Side-chain swaps in a minibinder against bacterial acylphosphatase

The binder covers a patch of bacterial acylphosphatase made of one face of a helix and the neighbouring stretch at the end of the target chain. Small alanines and other nonpolar side chains lie there among arginines, tyrosines and an aspartate. The binder, 65 residues long, meets this surface with two helices and a short tail.

Target sequence: MTRAVEVRVTGEVQGVSFRAYAAREALRLGLVGWVRNEYDGSVLAHLEGPADAVERMLVWCRHGSPAARVHGIDVRDVAATGASDFRVAY

Starting binder: MIKLSRAALELFYRGMNIFMRLKRDFLRYAKYYYGDSDDGKYARAFAERLFHRYLSIGERLFPDF

Co-folded model of the target and the binder:
């Protein structure tokens, strides 16, 4: 029912509005969690919500924002945190 | 100059996070009071339009958005 994942997005994914577009898509899908830039150039996100919505968000992450060039994603299931919103972290 | 641009970008994202929370809460209240009425539909479309404009401004103001 509810699924929580941590996804790491690698590629040309920073400085291309990835976090803003990810937040818009997560909100559209009814997901909670967060997204942030990592020091190694990747984008890390915590996605929590209905399993179907999480899967749709992961599909989105493989393509990213219009200017992004996603090389790949690493997904792991994590414990739900009970977050109440979605936010961009930095 | 880079410090000013970075601080402004961080402030803009803090505003976006606040906007997203308020939008969610507003839409919950609109659903409660108006349901699927024309006023409810107007409220949802209005909130989405405002959020879209906020993101568009970020893209125009910050090359590293």
């Amino acid at each position: 029912m509810t699924r929580a994942v941590e996804v790491r997005v690698t590629g040309e994914v920073q400085g291309v509005s990835f976090r803003a577009y990810a937040a818009r898509e997560a909100l559209r899908l009814g997901l909670v969690g967060w997204v942030r830039n990592e020091y190694d150039g990747s984008v890390l996100a915590h996605l929590e919500g209905p399993a179907d919505a999480v899967e749709r968000m992961l599909v989105w992450c493989r393509h990213g924002s219009p200017a992004a060039r996603v090389h790949g994603i690493d997904v792991r299931d994590v414990a739900a945190t009970g977050a109440s919103d979605f936010r961009v972290a930095y | 100059m880079i410090k000013l641009s970075r601080a402004a970008l961080e402030l803009f994202y803090r505003g976006m996070n606040i906007f997203m929370r308020l939008k969610r809460d507003f839409l919950r209240y609109a659903k409660y009071y108006y349901g699927d009425s024309d006023d409810g539909k107007y409220a949802r479309a209005f909130a989405e339009r405002l959020f879209h404009r906020y993101l568009s401004i970020g893209e125009r103001l910050f090359p590293d958005f």

All structures and binding outcomes here are computational estimates, and none has been measured. Each candidate makes one swap in the incumbent, the best design so far, and is compared with it.

Y13, on the binder's first helix, rests against target R19 and V88. If the binder carried Y13V, would its predicted binding get stronger?

Prediction: No, it would weaken. The candidate cannot be placed reliably on the target. Valine probably lacks the reach and broad surface of the tyrosine ring, and Y13 stays.

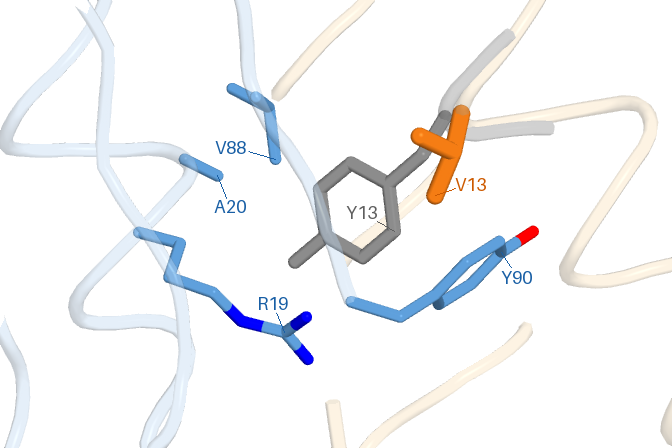
Y13V near target R19, A20, V88 and Y90, with the old side chain gray, the new one orange and target residues blue. These views use one predicted model apiece and draw its polar contacts as dashes; the text follows the consensus of the predictions, so the two can differ.

F65 ends the binder's tail and touches target A20. Weaker or stronger: the binder with F65Q?

Prediction: Much weaker. No dependable bound arrangement emerges. A polar amide is presumably a poor substitute for an aromatic ring over alanine's methyl group. The binder keeps F65.

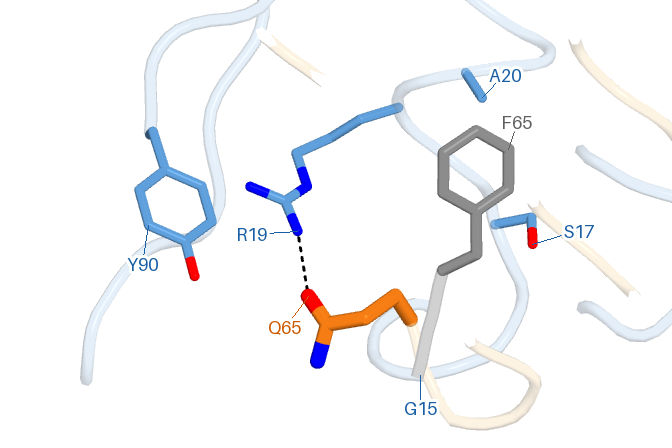
F65Q with target G15, S17, R19, A20 and Y90.

Binder M16, on the first helix, also lies against target A20. Is M16I expected to be a gain-of-affinity swap?

Prediction: No, it reduces affinity sharply. The binder's placement becomes uncertain. Both residues are nonpolar, so shape may be the issue: isoleucine branches near the backbone and does not extend as far. The swap is dropped.

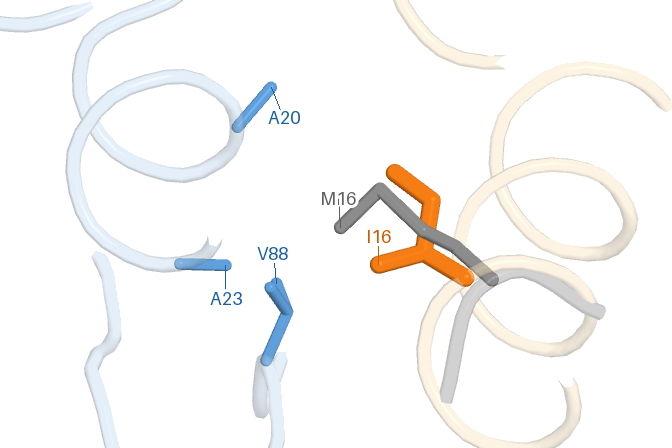
M16I with target A20, A23 and V88.

E10, early in the binder's first helix, leans on target Y90. Should we expect E10R to boost binding?

Prediction: Yes, a boost is likely. R10 still touches Y90 and adds a backbone hydrogen bond with it, while binder R14 loses its hydrogen bond to that tyrosine. Y90 ends the target chain shown, so removing a negative charge near the terminal carboxylate may help. This candidate becomes the incumbent.

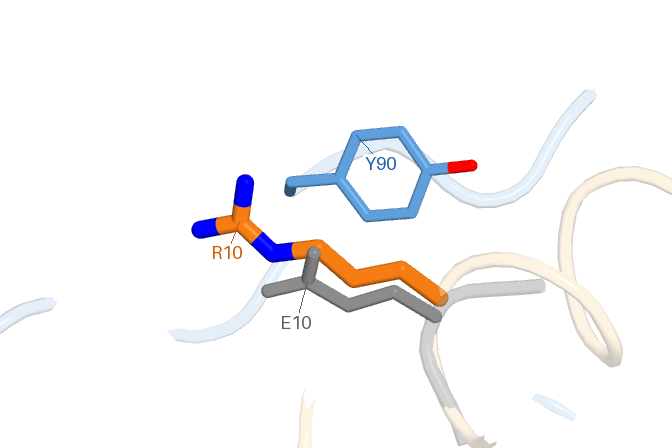
E10R beside target Y90.

In this incumbent, E59 on the second helix touches target S17 and Y21 and hydrogen bonds to both. Could E59R cost the binder some of its modelled grip?

Prediction: Yes, the grip loosens. R59 touches S17 but makes neither hydrogen bond. Binder L55 leaves target A20, although binder F65 gains a backbone hydrogen bond with S17. Glutamate, a hydrogen bond acceptor, may suit this polar spot better than a long, positive donor. E59 stays.

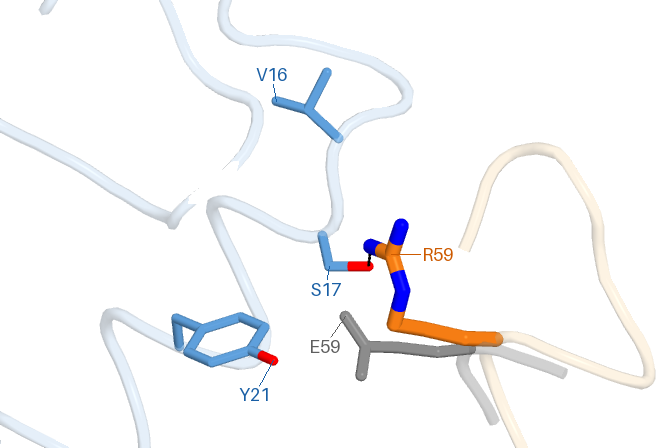
E59R with target V16, S17 and Y21.

L55, on the binder's second helix, sits against target A20 and R24. If the binder carried L55E, would its predicted binding get stronger?

Prediction: No, it would weaken greatly. The complex is too uncertain to show new contacts. Despite the nearby target arginine, partly burying a carboxylate probably costs more than charge pairing could return. The incumbent stands.

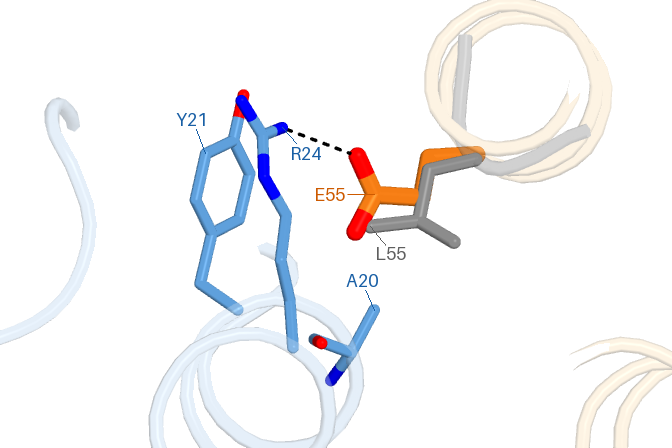
L55E with target A20, Y21 and R24.

The same binder leucine, against target A20 and R24, now becomes valine. Weaker or stronger: the binder with L55V?

Prediction: Much stronger. V55 touches target Y21 instead, and binder E59 gives up its contact with that ring. Target R24 gains a salt bridge with binder E48 and a contact with binder M20, though it also comes near the positive binder K23. A smaller nonpolar residue may leave room for the target arginine to settle among better partners. L55V joins E10R in the incumbent.

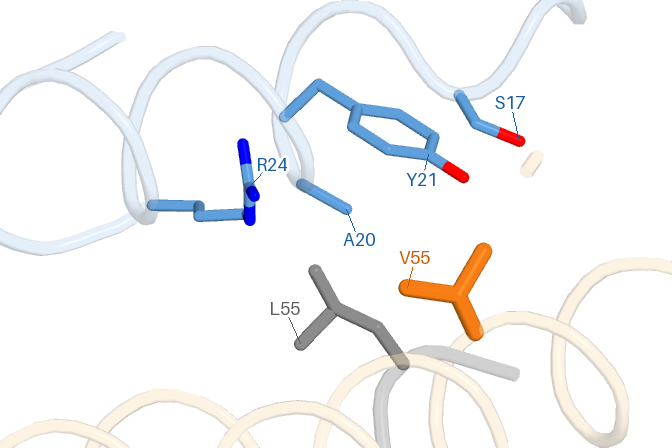
L55V with target S17, A20, Y21 and R24.

The binder's terminal F65 now lies against target S17 and A20, with a backbone hydrogen bond to target R19. Is F65T expected to be a gain-of-affinity swap?

Prediction: No, affinity falls steeply. T65 makes backbone hydrogen bonds with target G15, V16 and S17. Target R19 gains a hydrogen bond with binder Y13 but loses those with the tail. The new bonds apparently cannot replace the ring's packing, which glutamine also lacks. F65 is retained.

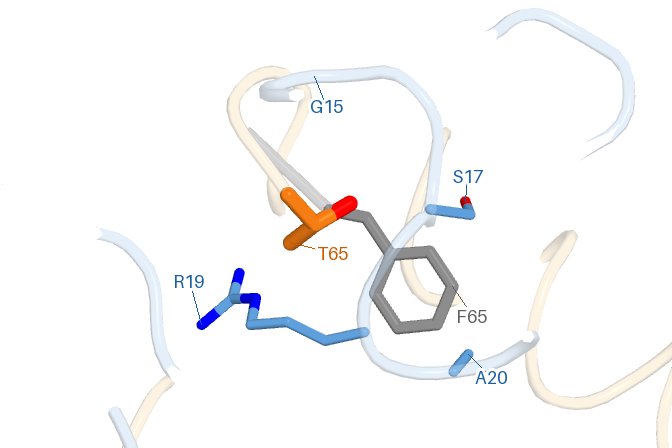
F65T with target G15, S17, R19 and A20.

Binder E59, on the second helix, currently hydrogen bonds to target S17. Should we expect E59H to boost binding?

Prediction: No, expect a large decline. H59 keeps the bond to S17, but contacts shift elsewhere: binder R24 leaves target L27, and binder F65 trades its backbone bond with target R19 for one with S17. Since arginine also loses here, the negative charge may matter, although the local contacts do not explain so large a drop. E59 stays.

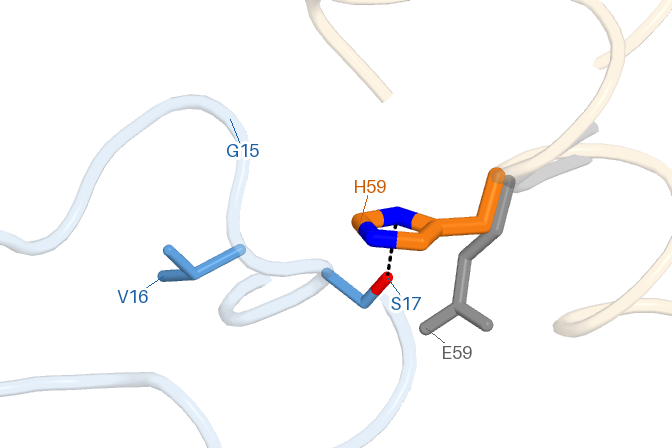
E59H with target G15, V16 and S17.

R10, on the binder's first helix, rests on target Y90. Could R10I cost the binder some of its modelled grip?

Prediction: No, the grip stays about as before. I10 touches Y90 too. This suggests that the earlier gain owes more to removing glutamate than to adding a positive charge. With no clear improvement, the incumbent keeps R10.

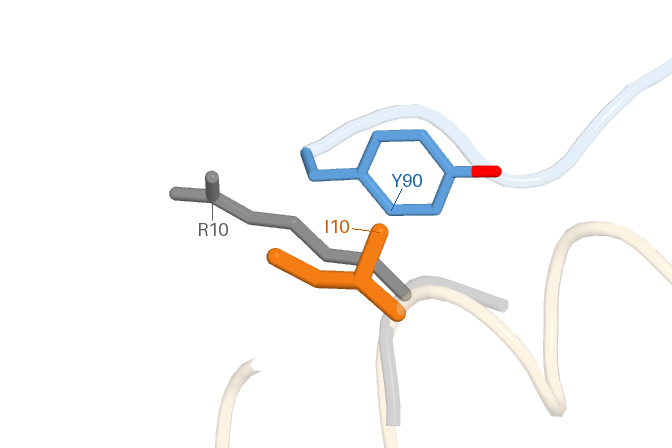
R10I beside target Y90.

N17, midway along the binder's first helix, touches target R87 and hydrogen bonds to the backbone of target V88. If the binder carried N17Q, would its predicted binding get stronger?

Prediction: No, it would be far weaker. Q17 still touches R87 but loses the backbone bond, and among other shifts binder M20 leaves target L27. The amide is the same, so the extra carbon probably spoils a close fit. N17 is kept.

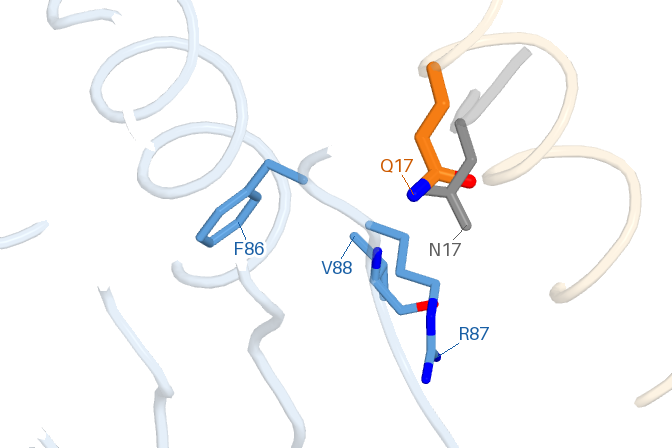
N17Q with target F86, R87 and V88.

The binder's own R24, farther along the first helix, lies against target L27. Weaker or stronger: the binder with R24L?

Prediction: Much weaker. No trustworthy placement is found. Arginine may offer both a long stem for L27 and a polar tip, which in the starting design hydrogen bonds to the backbone of target S84. Leucine has neither that length nor that tip, and the swap is dropped.

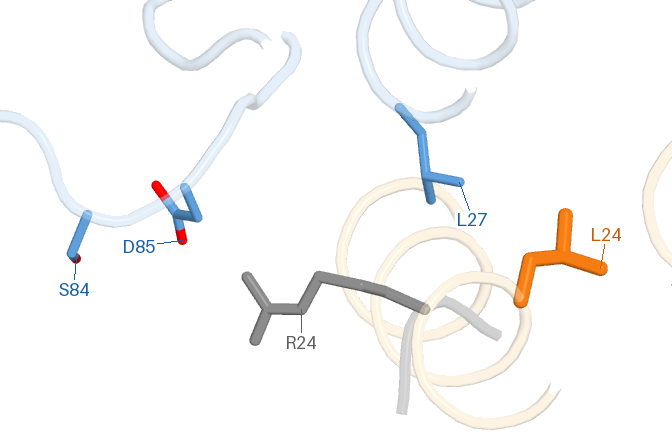
Binder R24L laid onto the earlier design's pose, with target L27, S84 and D85.

Back at binder N17, the amide meets target R87 and bonds to the backbone of target V88. Is N17E expected to be a gain-of-affinity swap?

Prediction: No, it reduces affinity. E17 keeps those contacts and adds a salt bridge with R87. However, binder R21 now lies near that same positive residue, binder M20 leaves target L27, and binder F51 leaves target A20. As with glutamine, the longer side chain may disturb the surrounding fit. N17 stays.

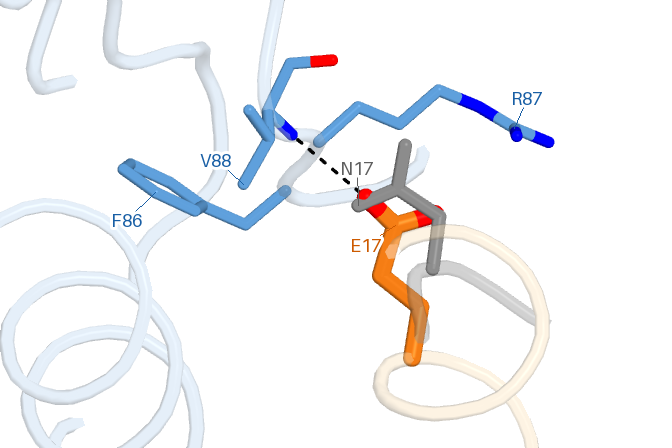
N17E with target F86, R87 and V88.

E48, on the binder's second helix, forms a salt bridge with target R24. Should we expect E48V to boost binding?

Prediction: No, expect a steep decline. V48 makes no lasting contact with the target. Target R24 parts from binder M20 and hydrogen bonds to binder H52 instead. Histidine seems a poor replacement for the arginine's acidic partner, and E48 remains.

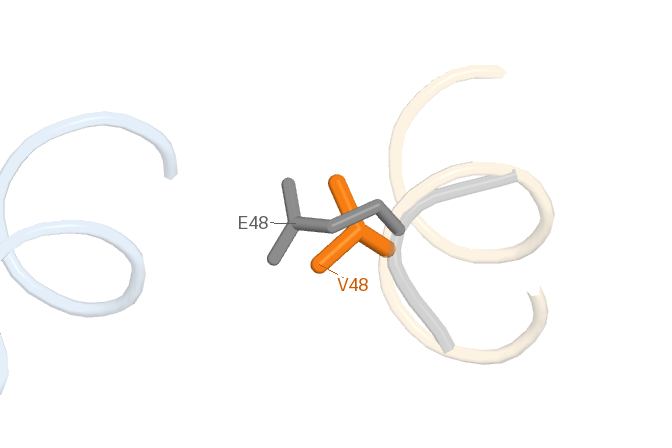
E48V with the old binder laid onto the new pose and no target residue close enough to draw.

Binder R24, the first-helix residue touching target L27, now becomes isoleucine. Could R24I cost the binder some of its modelled grip?

Prediction: Yes, the grip loosens greatly. I24 still touches L27, but binder R21 loses its salt bridge with target D85. Together with the leucine result, this suggests that nonpolar contact alone is not enough so near the target's acidic loop. The arginine stays.

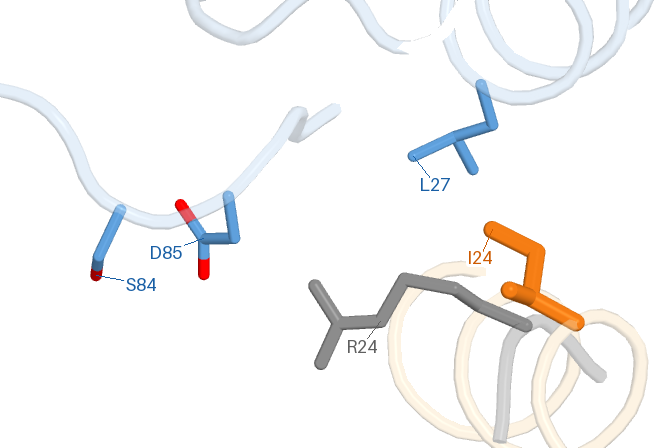
Binder R24I with target L27, S84 and D85.

L9, on the binder's first helix, only grazes target Y90. If the binder carried L9I, would its predicted binding get stronger?

Prediction: No, it would weaken. I9 has no consistent target contact. Elsewhere, target R19 gains a hydrogen bond with binder Y13 and loses one with binder F65. The contacts give no clear explanation, though isoleucine generally suits a helix less well than leucine. L9 is kept.

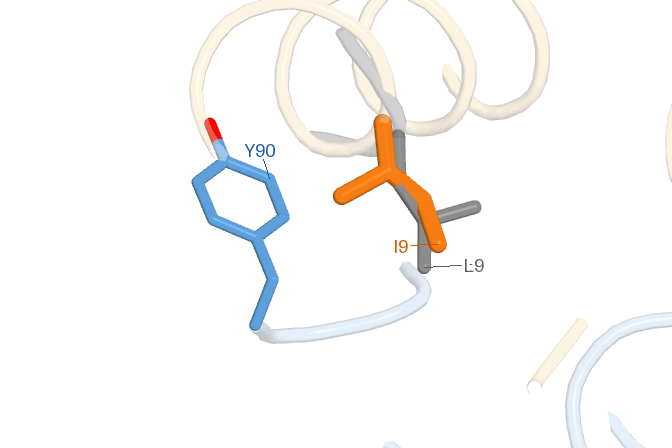
L9I beside target Y90.

M16, on the binder's first helix, still rests on target A20. Weaker or stronger: the binder with M16F?

Prediction: Stronger. F16 keeps A20 and also reaches target A23 and V88, while binder E59 settles against target S17. The ring probably fills the nonpolar space between the target's helix and its end segment, which the shorter isoleucine would struggle to span. M16F is carried forward.

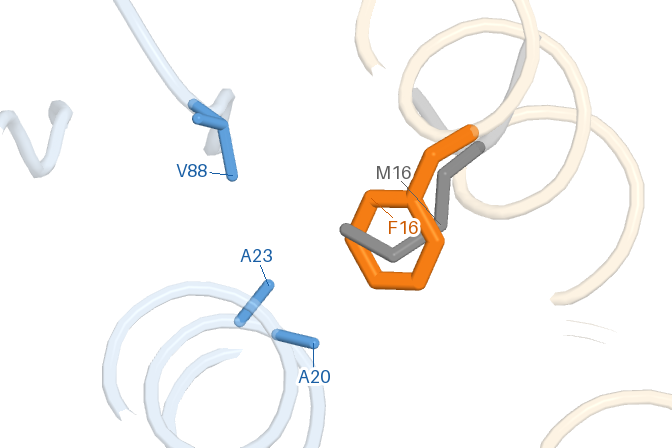
M16F with target A20, A23 and V88.

The best design overall carries E10R, M16F and L55V. It ranks far above the start in predicted binding, and its interface is modelled with confidence.

Final binder: MIKLSRAALRLFYRGFNIFMRLKRDFLRYAKYYYGDSDDGKYARAFAERLFHRYVSIGERLFPDF

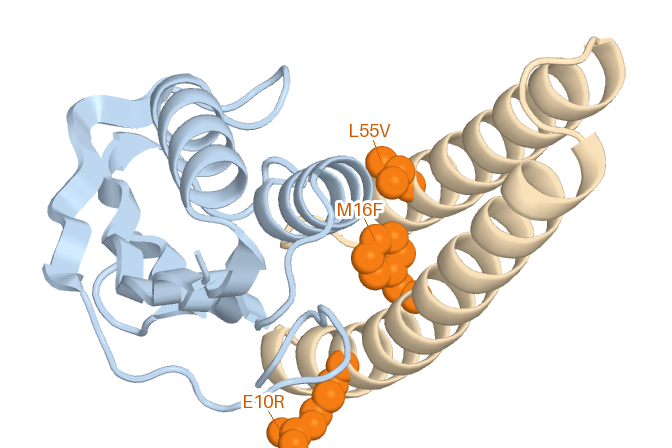
The whole final complex, with the target pale blue, the binder pale orange and side chains that differ from the start as orange spheres.

Against this target, the predictions favor aromatic side chains over the nonpolar centre. Binder F16 spans target A20, A23 and V88, binder Y13 covers target R19, V88 and Y90, and binder F65 lies on target S17 and A20. Shorter branched residues fare worse at all three positions, as does glutamine at 65. Binder position 55 instead favors something small and nonpolar, with valine well ahead of leucine and glutamate far behind.

Around that centre, the predictions favor polar residues of the proper length and charge: binder N17 for the backbone of target V88, binder E48 for target R24, binder E59 for target S17, and binder R24 for target L27 and the backbone of target S84. On the binder, arginine and isoleucine serve about equally at position 10, and leucine is preferred to isoleucine at 9. The choices to avoid are glutamate at 10 or 55, a longer side chain at 17, a purely nonpolar one at 24, and loss of the acid at 48 or 59.